# Substitutions in a minibinder against a Rieske protein

The target is a Rieske (2Fe-2S) protein from Bacteroidota, possibly a single domain of it. All structures and effects reported here come from computational prediction, not measurement.

Target sequence: MERRNFLKGACSLVLAPATLAFLEACSAESATPKKAVNFSIDLSNSTYAALGTVGGVVLQQGVYIVRTSTGYLALSNVCTHEGCAVTYSSGSGRFVCPCHNGIFDQSGAVVSGPPPSALARYTVNVSGNTLSVS

Starting design, an 80-residue minibinder: AHIKIRPRIIKSRYKRVGDSIIFYLRLRYKYNGIIKYDDTKIIKPDPRKRKKYEKVRVPILIDGRYYFFDFYIRVRKRPA

In silico complex, binder last:
Amino acid sequence: MERRNFLKGACSLVLAPATLAFLEACSAESATPKKAVNFSIDLSNSTYAALGTVGGVVLQQGVYIVRTSTGYLALSNVCTHEGCAVTYSSGSGRFVCPCHNGIFDQSGAVVSGPPPSALARYTVNVSGNTLSVS
Amino acid sequence: AHIKIRPRIIKSRYKRVGDSIIFYLRLRYKYNGIIKYDDTKIIKPDPRKRKKYEKVRVPILIDGRYYFFDFYIRVRKRPA
């Protein structure tokens, strides 16, 4: 019946209804809900000039890069409700999911609406003018 | 009893930056007898499909609640 759950962690096909409720825990591979990325940007490039100001945001390869007071965040653009690509509005300082109007703040935390969790984060490393996301 | 505002774009432009498209918008609407002007930019992925119009959803915060308005903005095809 539910064969797709065995793909994570090599779970066997367990089709009993009571064990299917536990199968969500077995299939809850939440550690990697985000697309893998590996890219770098040149912070001195005028294309990324918004990152020179706290609160500045750019989008690169499905990742929003946010300048914070202490550095940078890298947030997936994938809404945690149903996977729609979120947009960013500078007027509100919010990420907005266009599918069901979920709203996230600049840290990726849920502000309102149906998303059950924050936007996934990527690792950011800065060396000189090179910002790397992974 | 929700609010009734009818925002209009009175100025728009856009540019493509990497794999994204950025819309620069000035909105005008009337709320409680007062004319409001909102300047905002909307960042979204550059569409993979060939579209003449791009749907742009703008959140506006009124009295602690977000309202969403869709605008269709003409864009040129991504250069080859």

The binder's third strand pairs with the target's backbone at Y88 and S90, while binder I43 nestles against target V57, L59, Y64 and Y88. From the fourth and fifth strands, binder R57, P59, Y66 and F68 cover target S89, R94, V96, P98, N101 and I103. Binder V17, D19 and S20 reach target T47, Q61 and L59, respectively.

Each variant is compared with its parent sequence, the best design up to that point.

## 1. D39N, K41F, L61Y

Once D39N, K41F and L61Y are introduced, the predicted interaction strengthens. Binder F41 keeps the lysine's hydrogen bonds to target S90 and adds contact with target Y88, a plausible partner for an aromatic ring. Binder N39 and Y61 make no lasting contact, and binder T40 shifts a hydrogen bond from target S89 to S90. Credit cannot be divided, and all three substitutions carry forward.

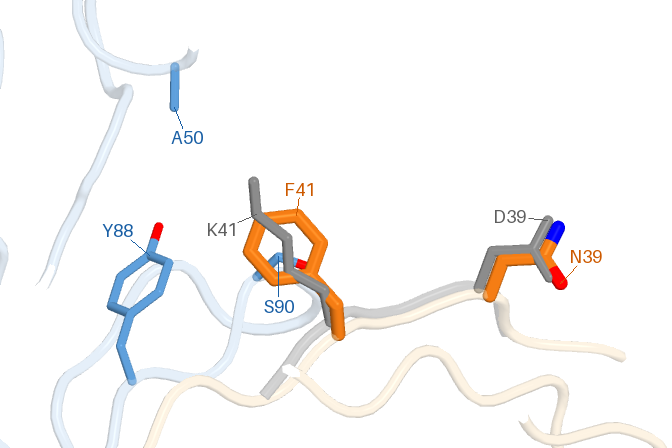
K41F and D39N near target A50, Y88 and S90, with old side chains gray, new ones orange and target residues blue. Dashes in these pictures mark polar contacts in a single prediction; a bond that most other predictions lack is treated as absent in the text.

## 2. F41L, I43V, F68N

With F41L, I43V and F68N, the binder is predicted to hold the target far more loosely. The model cannot place it reliably. Shrinking three hydrophobic side chains probably weakens both the strand pairing region and the cover over target V96 and I103.

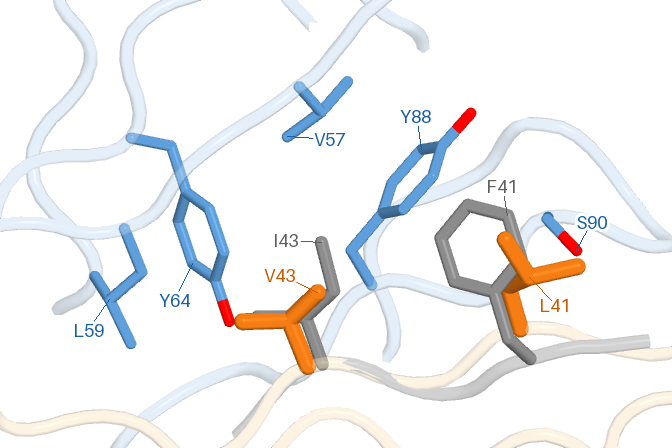
I43V and F41L, overlaid on the parent's pose, near target V57, L59, Y64, Y88 and S90.

## 3. P59S

If the binder undergoes P59S, its complex is expected to form much less readily. In the fourth strand, serine still meets target V96 but loses the proline's contact with target S89. The compact, nonpolar ring may fit better in this parent, though the contact change is small for so large an effect.

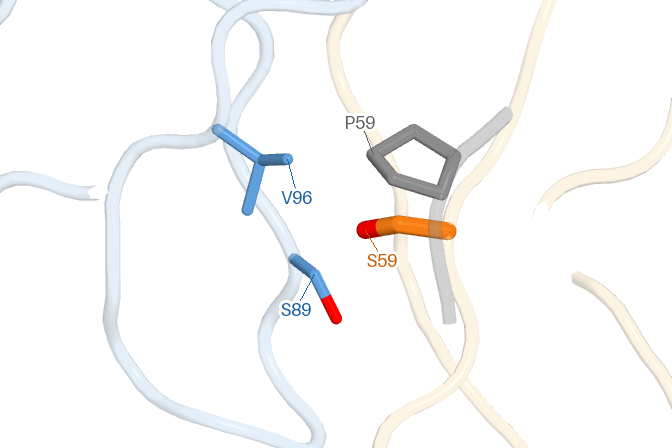
P59S near target S89 and V96, with the parent overlaid on the new pose.

## 4. I43R, P45L, Y66L

After I43R, P45L and Y66L, the predicted affinity is far lower. No dependable pose emerges. Arginine brings charge to the hydrophobic patch around target L59, and leucine cannot reproduce binder Y66's hydrogen bond to target R94. Either could contribute, as could P45L.

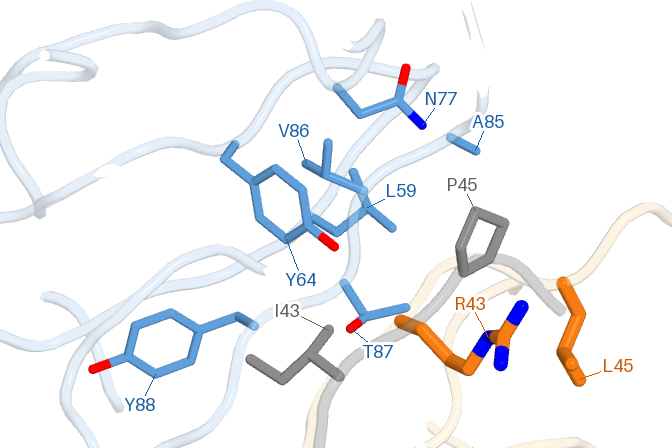
I43R and P45L, overlaid on the parent's pose, near target L59, Y64, N77 and Y88.

## 5. G18N, F41N, F68Y

Once G18N, F41N and F68Y are made, the modelled interaction weakens greatly. Binder N18, in a loop, gains hydrogen bonds to target Y48 and Q60, and binder Y68 keeps the phenylalanine's partners. Binder N41 retains its backbone bonds but loses packing against target Y88 and S90, which may outweigh the new polar contacts.

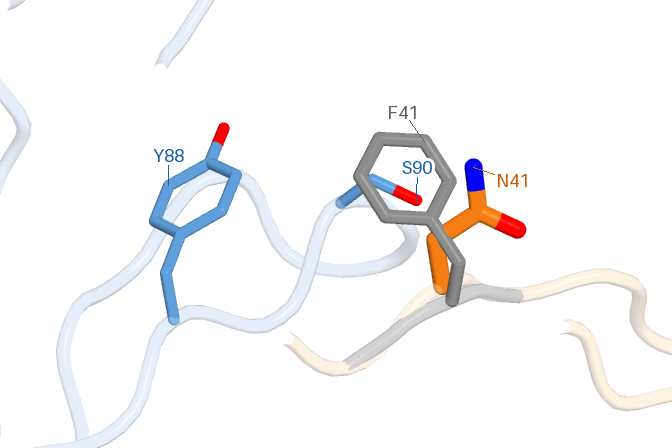
F41N beside target Y88 and S90.

## 6. Y66K

Y66K gives a binder predicted to bind much more loosely. The tyrosine rests against target R94 and I103 and hydrogen-bonds to R94. Lysine keeps only I103 and places a positive charge near the arginine, so repulsion likely compounds the lost contacts.

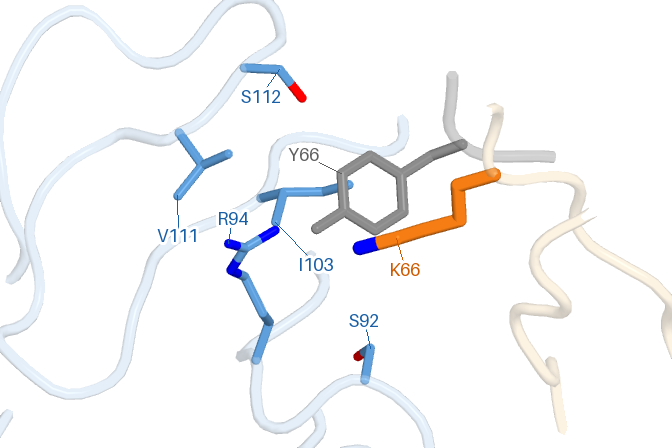
Y66K near target S92, R94 and I103.

## 7. P59K

With P59K, the complex is expected to form far less readily. The binder's placement becomes uncertain. A long, charged side chain may be hard to accommodate where proline meets target S89 and V96.

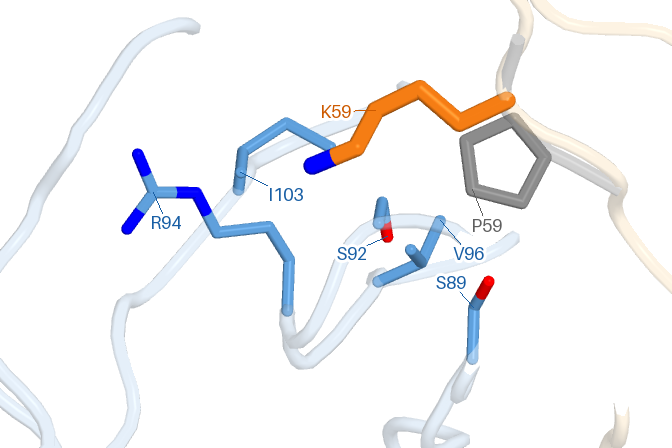
P59K, overlaid on the parent's pose, near target S89, R94, V96 and I103.

## 8. S20T, T40P, F68Q

After S20T, T40P and F68Q, the computed affinity is lower. Binder T20 still touches target L59, but binder P40 loses the threonine's hydrogen bonds to target S90 and G91. Binder Q68 keeps target N101 while giving up V96 and I103, nonpolar partners that presumably prefer phenylalanine.

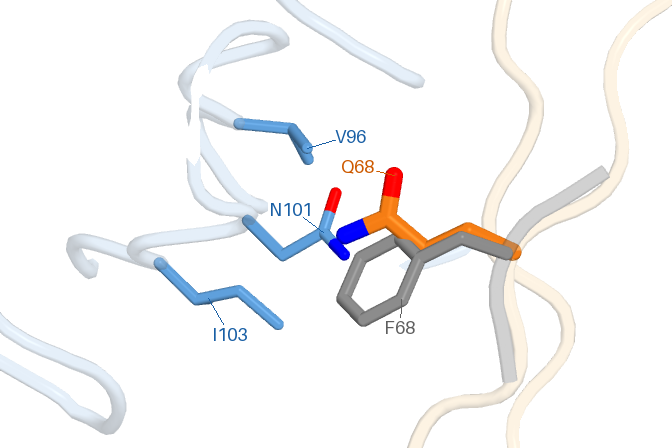
F68Q near target V96, N101 and I103.

## 9. F41N, P59A, Y66V

Once F41N, P59A and Y66V are combined, the predicted interaction weakens sharply. Binder N41 keeps only backbone bonds, A59 has no persistent partner, and V66 reaches target I103 but not R94. The strand pairing survives, suggesting that it needs side-chain packing around it.

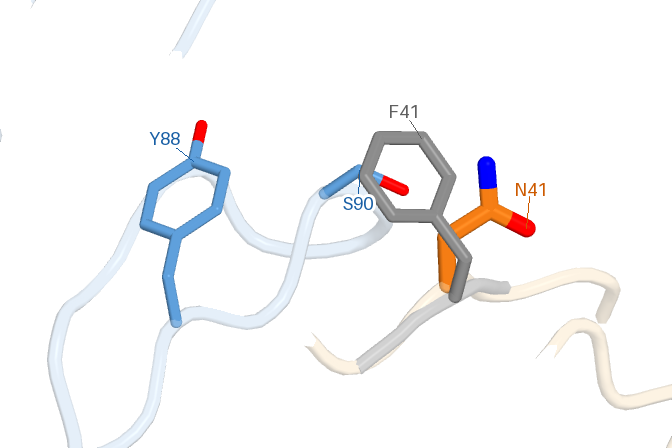
F41N next to target Y88 and S90.

## 10. T40N, F41W, R57E

Carrying T40N, F41W and R57E, the binder is predicted to bind far more loosely. Binder N40 still forms hydrogen bonds, but W41 misses target Y88 despite its size. Binder E57, shorter than arginine and oppositely charged, loses the bonds to target N101 and the P98 backbone, a likely contributor.

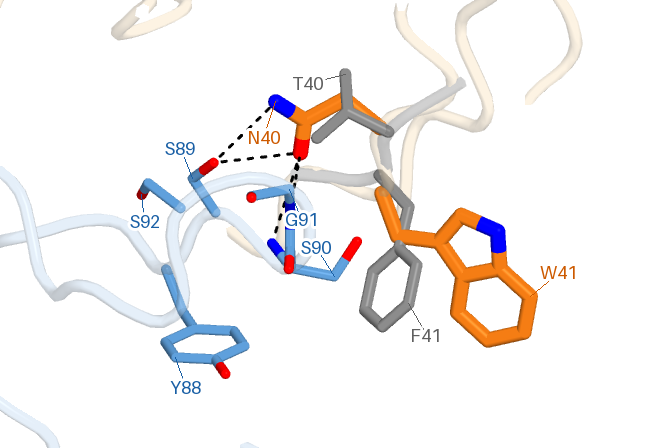
F41W and T40N along target Y88, S89, S90, G91 and S92.

## 11. P59A

If the binder undergoes P59A alone, its complex is expected to form less readily. Alanine only grazes target V96 and I103 and loses S89. As with serine, a smaller side chain appears to fill this spot less well in this parent.

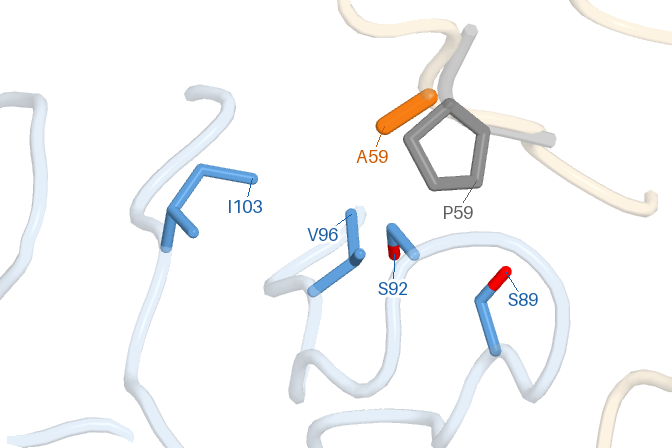
P59A near target S89, S92, V96 and I103.

## 12. I42Y

After I42Y, the predicted affinity is lower. Tyrosine touches target S89 just as isoleucine does, but nearby binder T40 loses its hydrogen bonds to target S90 and G91. The bulkier ring may disturb how the third strand sits.

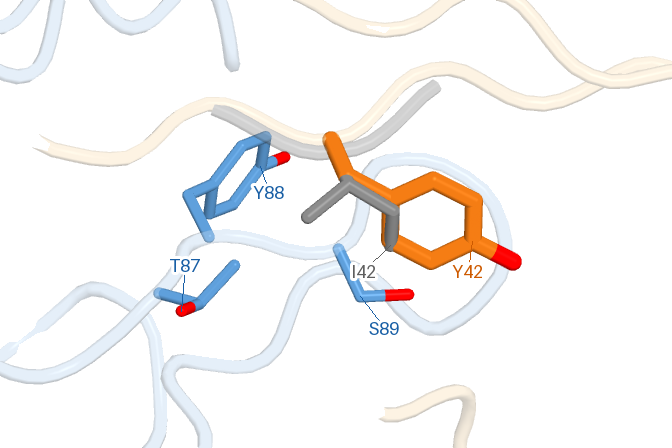
I42Y beside target T87, Y88 and S89.

## 13. D38Y

Once D38Y is introduced, the modelled interaction strengthens. The aspartate has no regular partner, whereas tyrosine lies against target G91 and hydrogen-bonds to the backbone of G91 and S92. Its reach and polar tip apparently extend the third strand's grip along this loop. D38Y joins the parent sequence.

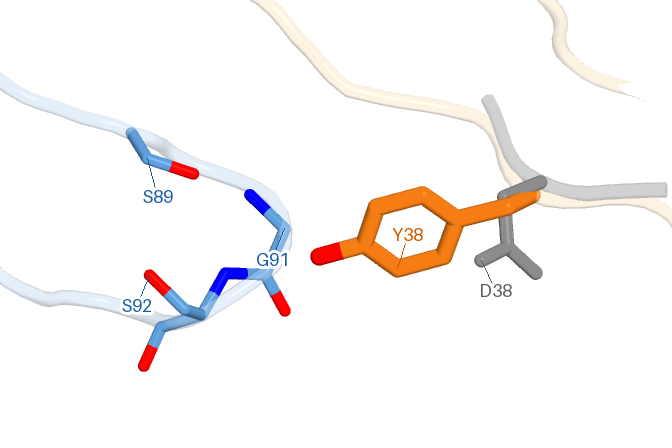
D38Y near target S89, G91 and S92.

## 14. K44M, K49R, P59S

With K44M, K49R and P59S, the binder is predicted to bind about as tightly as its parent. Binder M44 keeps contact with target T87, loop residue R49 has no stable partner, and S59 only brushes target S89, S92 and V96. The contacts do not explain why serine is tolerated now; Y38 or the accompanying substitutions may compensate. The parent stays unchanged.

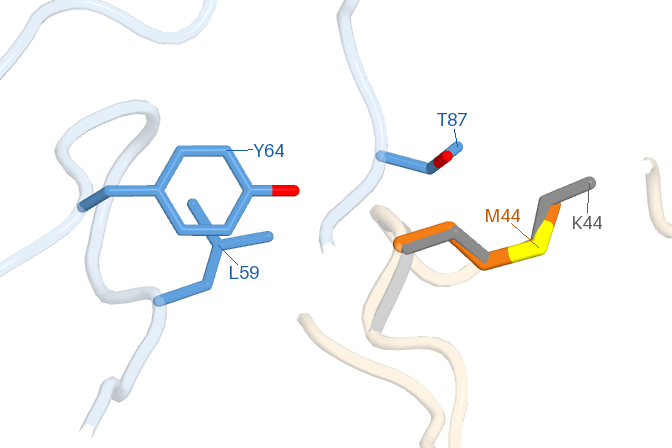
K44M near target L59, Y64 and T87.

## 15. K44M

With K44M alone, the complex is expected to form about as readily. Methionine and lysine both lean against target T87, suggesting that a long side chain serves here with or without charge. The substitution is not adopted.

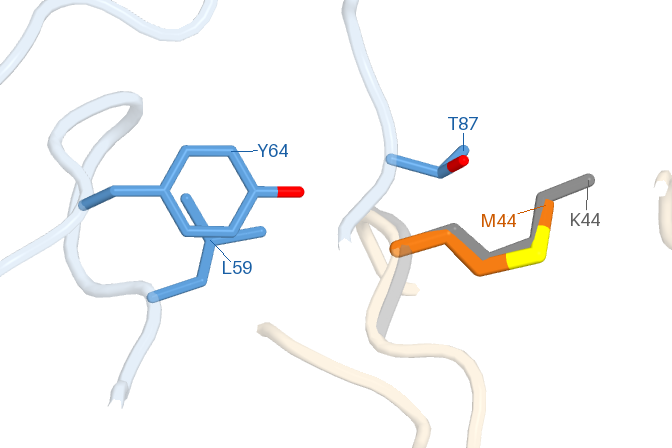
K44M on its own, near target L59, Y64 and T87.

## 16. D19E

After D19E, the computed affinity is about the same. The longer loop residue keeps the hydrogen bond to the backbone of target Q61 and adds packing against it, evidently to little effect. The parent keeps D19.

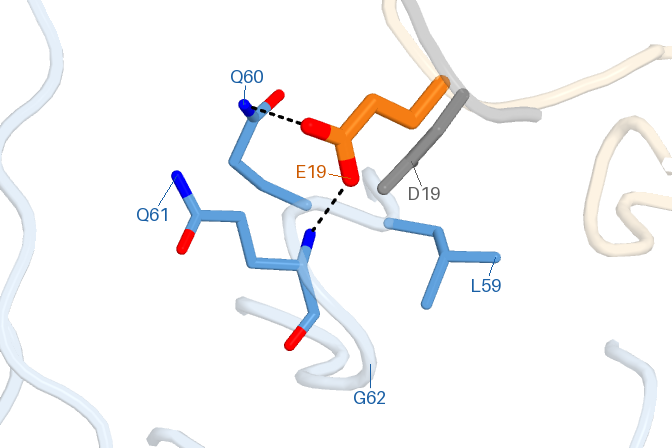
D19E beside target L59, Q60, Q61 and G62.

## 17. R6K, V17R, F41K

Once R6K, V17R and F41K are introduced, the predicted interaction weakens. Binder K6 makes no consistent contact, and R17 meets target T47 more fully than valine does. Restoring lysine at binder position 41 removes the contact with target Y88, consistent with a preference for phenylalanine, though this is not isolated.

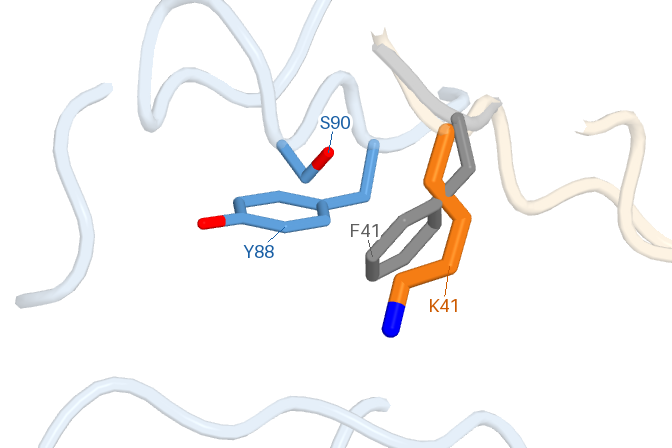
F41K beside target Y88 and S90.

## 18. R57W, P59Q, F68S

R57W, P59Q and F68S leave the binder predicted to bind much more loosely. Binder W57 touches target V96 but loses the bonds to P98 and N101, while binder S68 loses all three partners. Binder Y66 also parts from target I103 and loses its bond to R94. New bonds from binder Q59 to target S89 and S92 apparently cannot compensate.

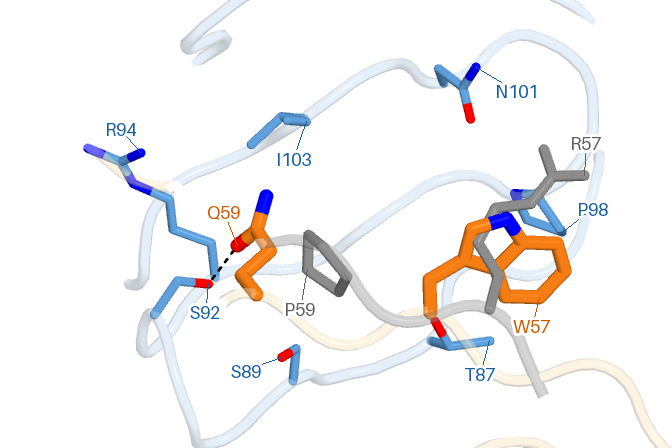
P59Q and R57W near target S89, S92, R94, P98 and N101.

## 19. K44M, P45E, E54I

If the binder undergoes K44M, P45E and E54I, its complex is expected to form more readily. Binder E45 trades the proline's contact with target L59 for a hydrogen bond to target N77, whose amide suits a carboxylate. Binder M44 still meets target T87, and I54 has no settled contact. Since K44M alone is neutral, the new bond is a plausible cause, but an indirect effect of E54I remains possible. All three are kept.

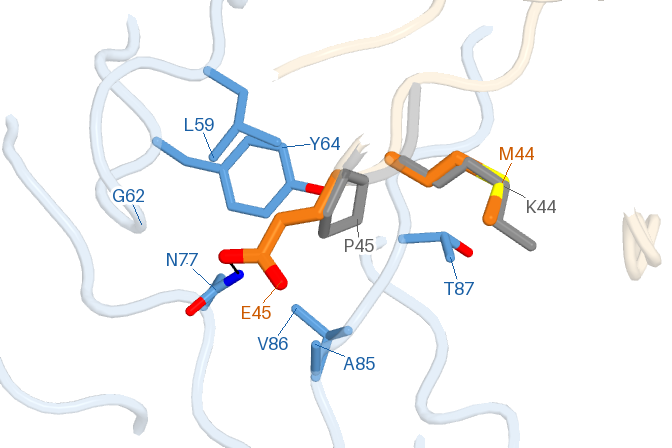
P45E and K44M near target L59, Y64, N77 and T87.

## The final design

Variant 19 is the best overall, with a confidently modelled interface and far stronger predicted binding than the start. It carries D38Y, D39N, K41F, K44M, P45E, E54I and L61Y.

Final sequence: AHIKIRPRIIKSRYKRVGDSIIFYLRLRYKYNGIIKYYNTFIIMEDPRKRKKYIKVRVPIYIDGRYYFFDFYIRVRKRPA

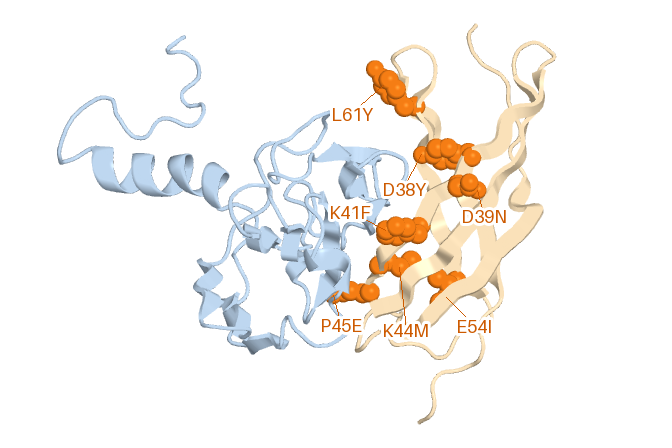
The final complex, with the target pale blue, the binder pale orange and side chains that differ from the start as orange spheres.

## What this target wants

The predictions favor a binder strand paired with target Y88 and S90, with hydrophobic I43 against target V57, L59, Y64 and Y88. Along that strand they favor tyrosine at 38 to reach the target's G91–S92 backbone, a hydrogen-bonding threonine at 40, and isoleucine over tyrosine at 42. Phenylalanine at 41 and glutamate at 45 are favored too, but neither is tested alone, and F41's contact with target Y88 is absent from the final model. Binder position 44 accepts lysine or methionine, and 19 accepts either acidic residue.

Across the target's R94–I103 surface, the favored binder has arginine at 57 for hydrogen bonding, tyrosine at 66 against target R94, and an aromatic ring at 68 over target V96 and I103. Proline is the safest choice at binder position 59, although serine is tolerated in one context.

The predictions argue against lysine at binder position 59 or 66. From combined substitutions, they also caution against shrinking or charging binder I43, and against exchanging hydrophobic packing for polar contacts at binder positions 41 and 68.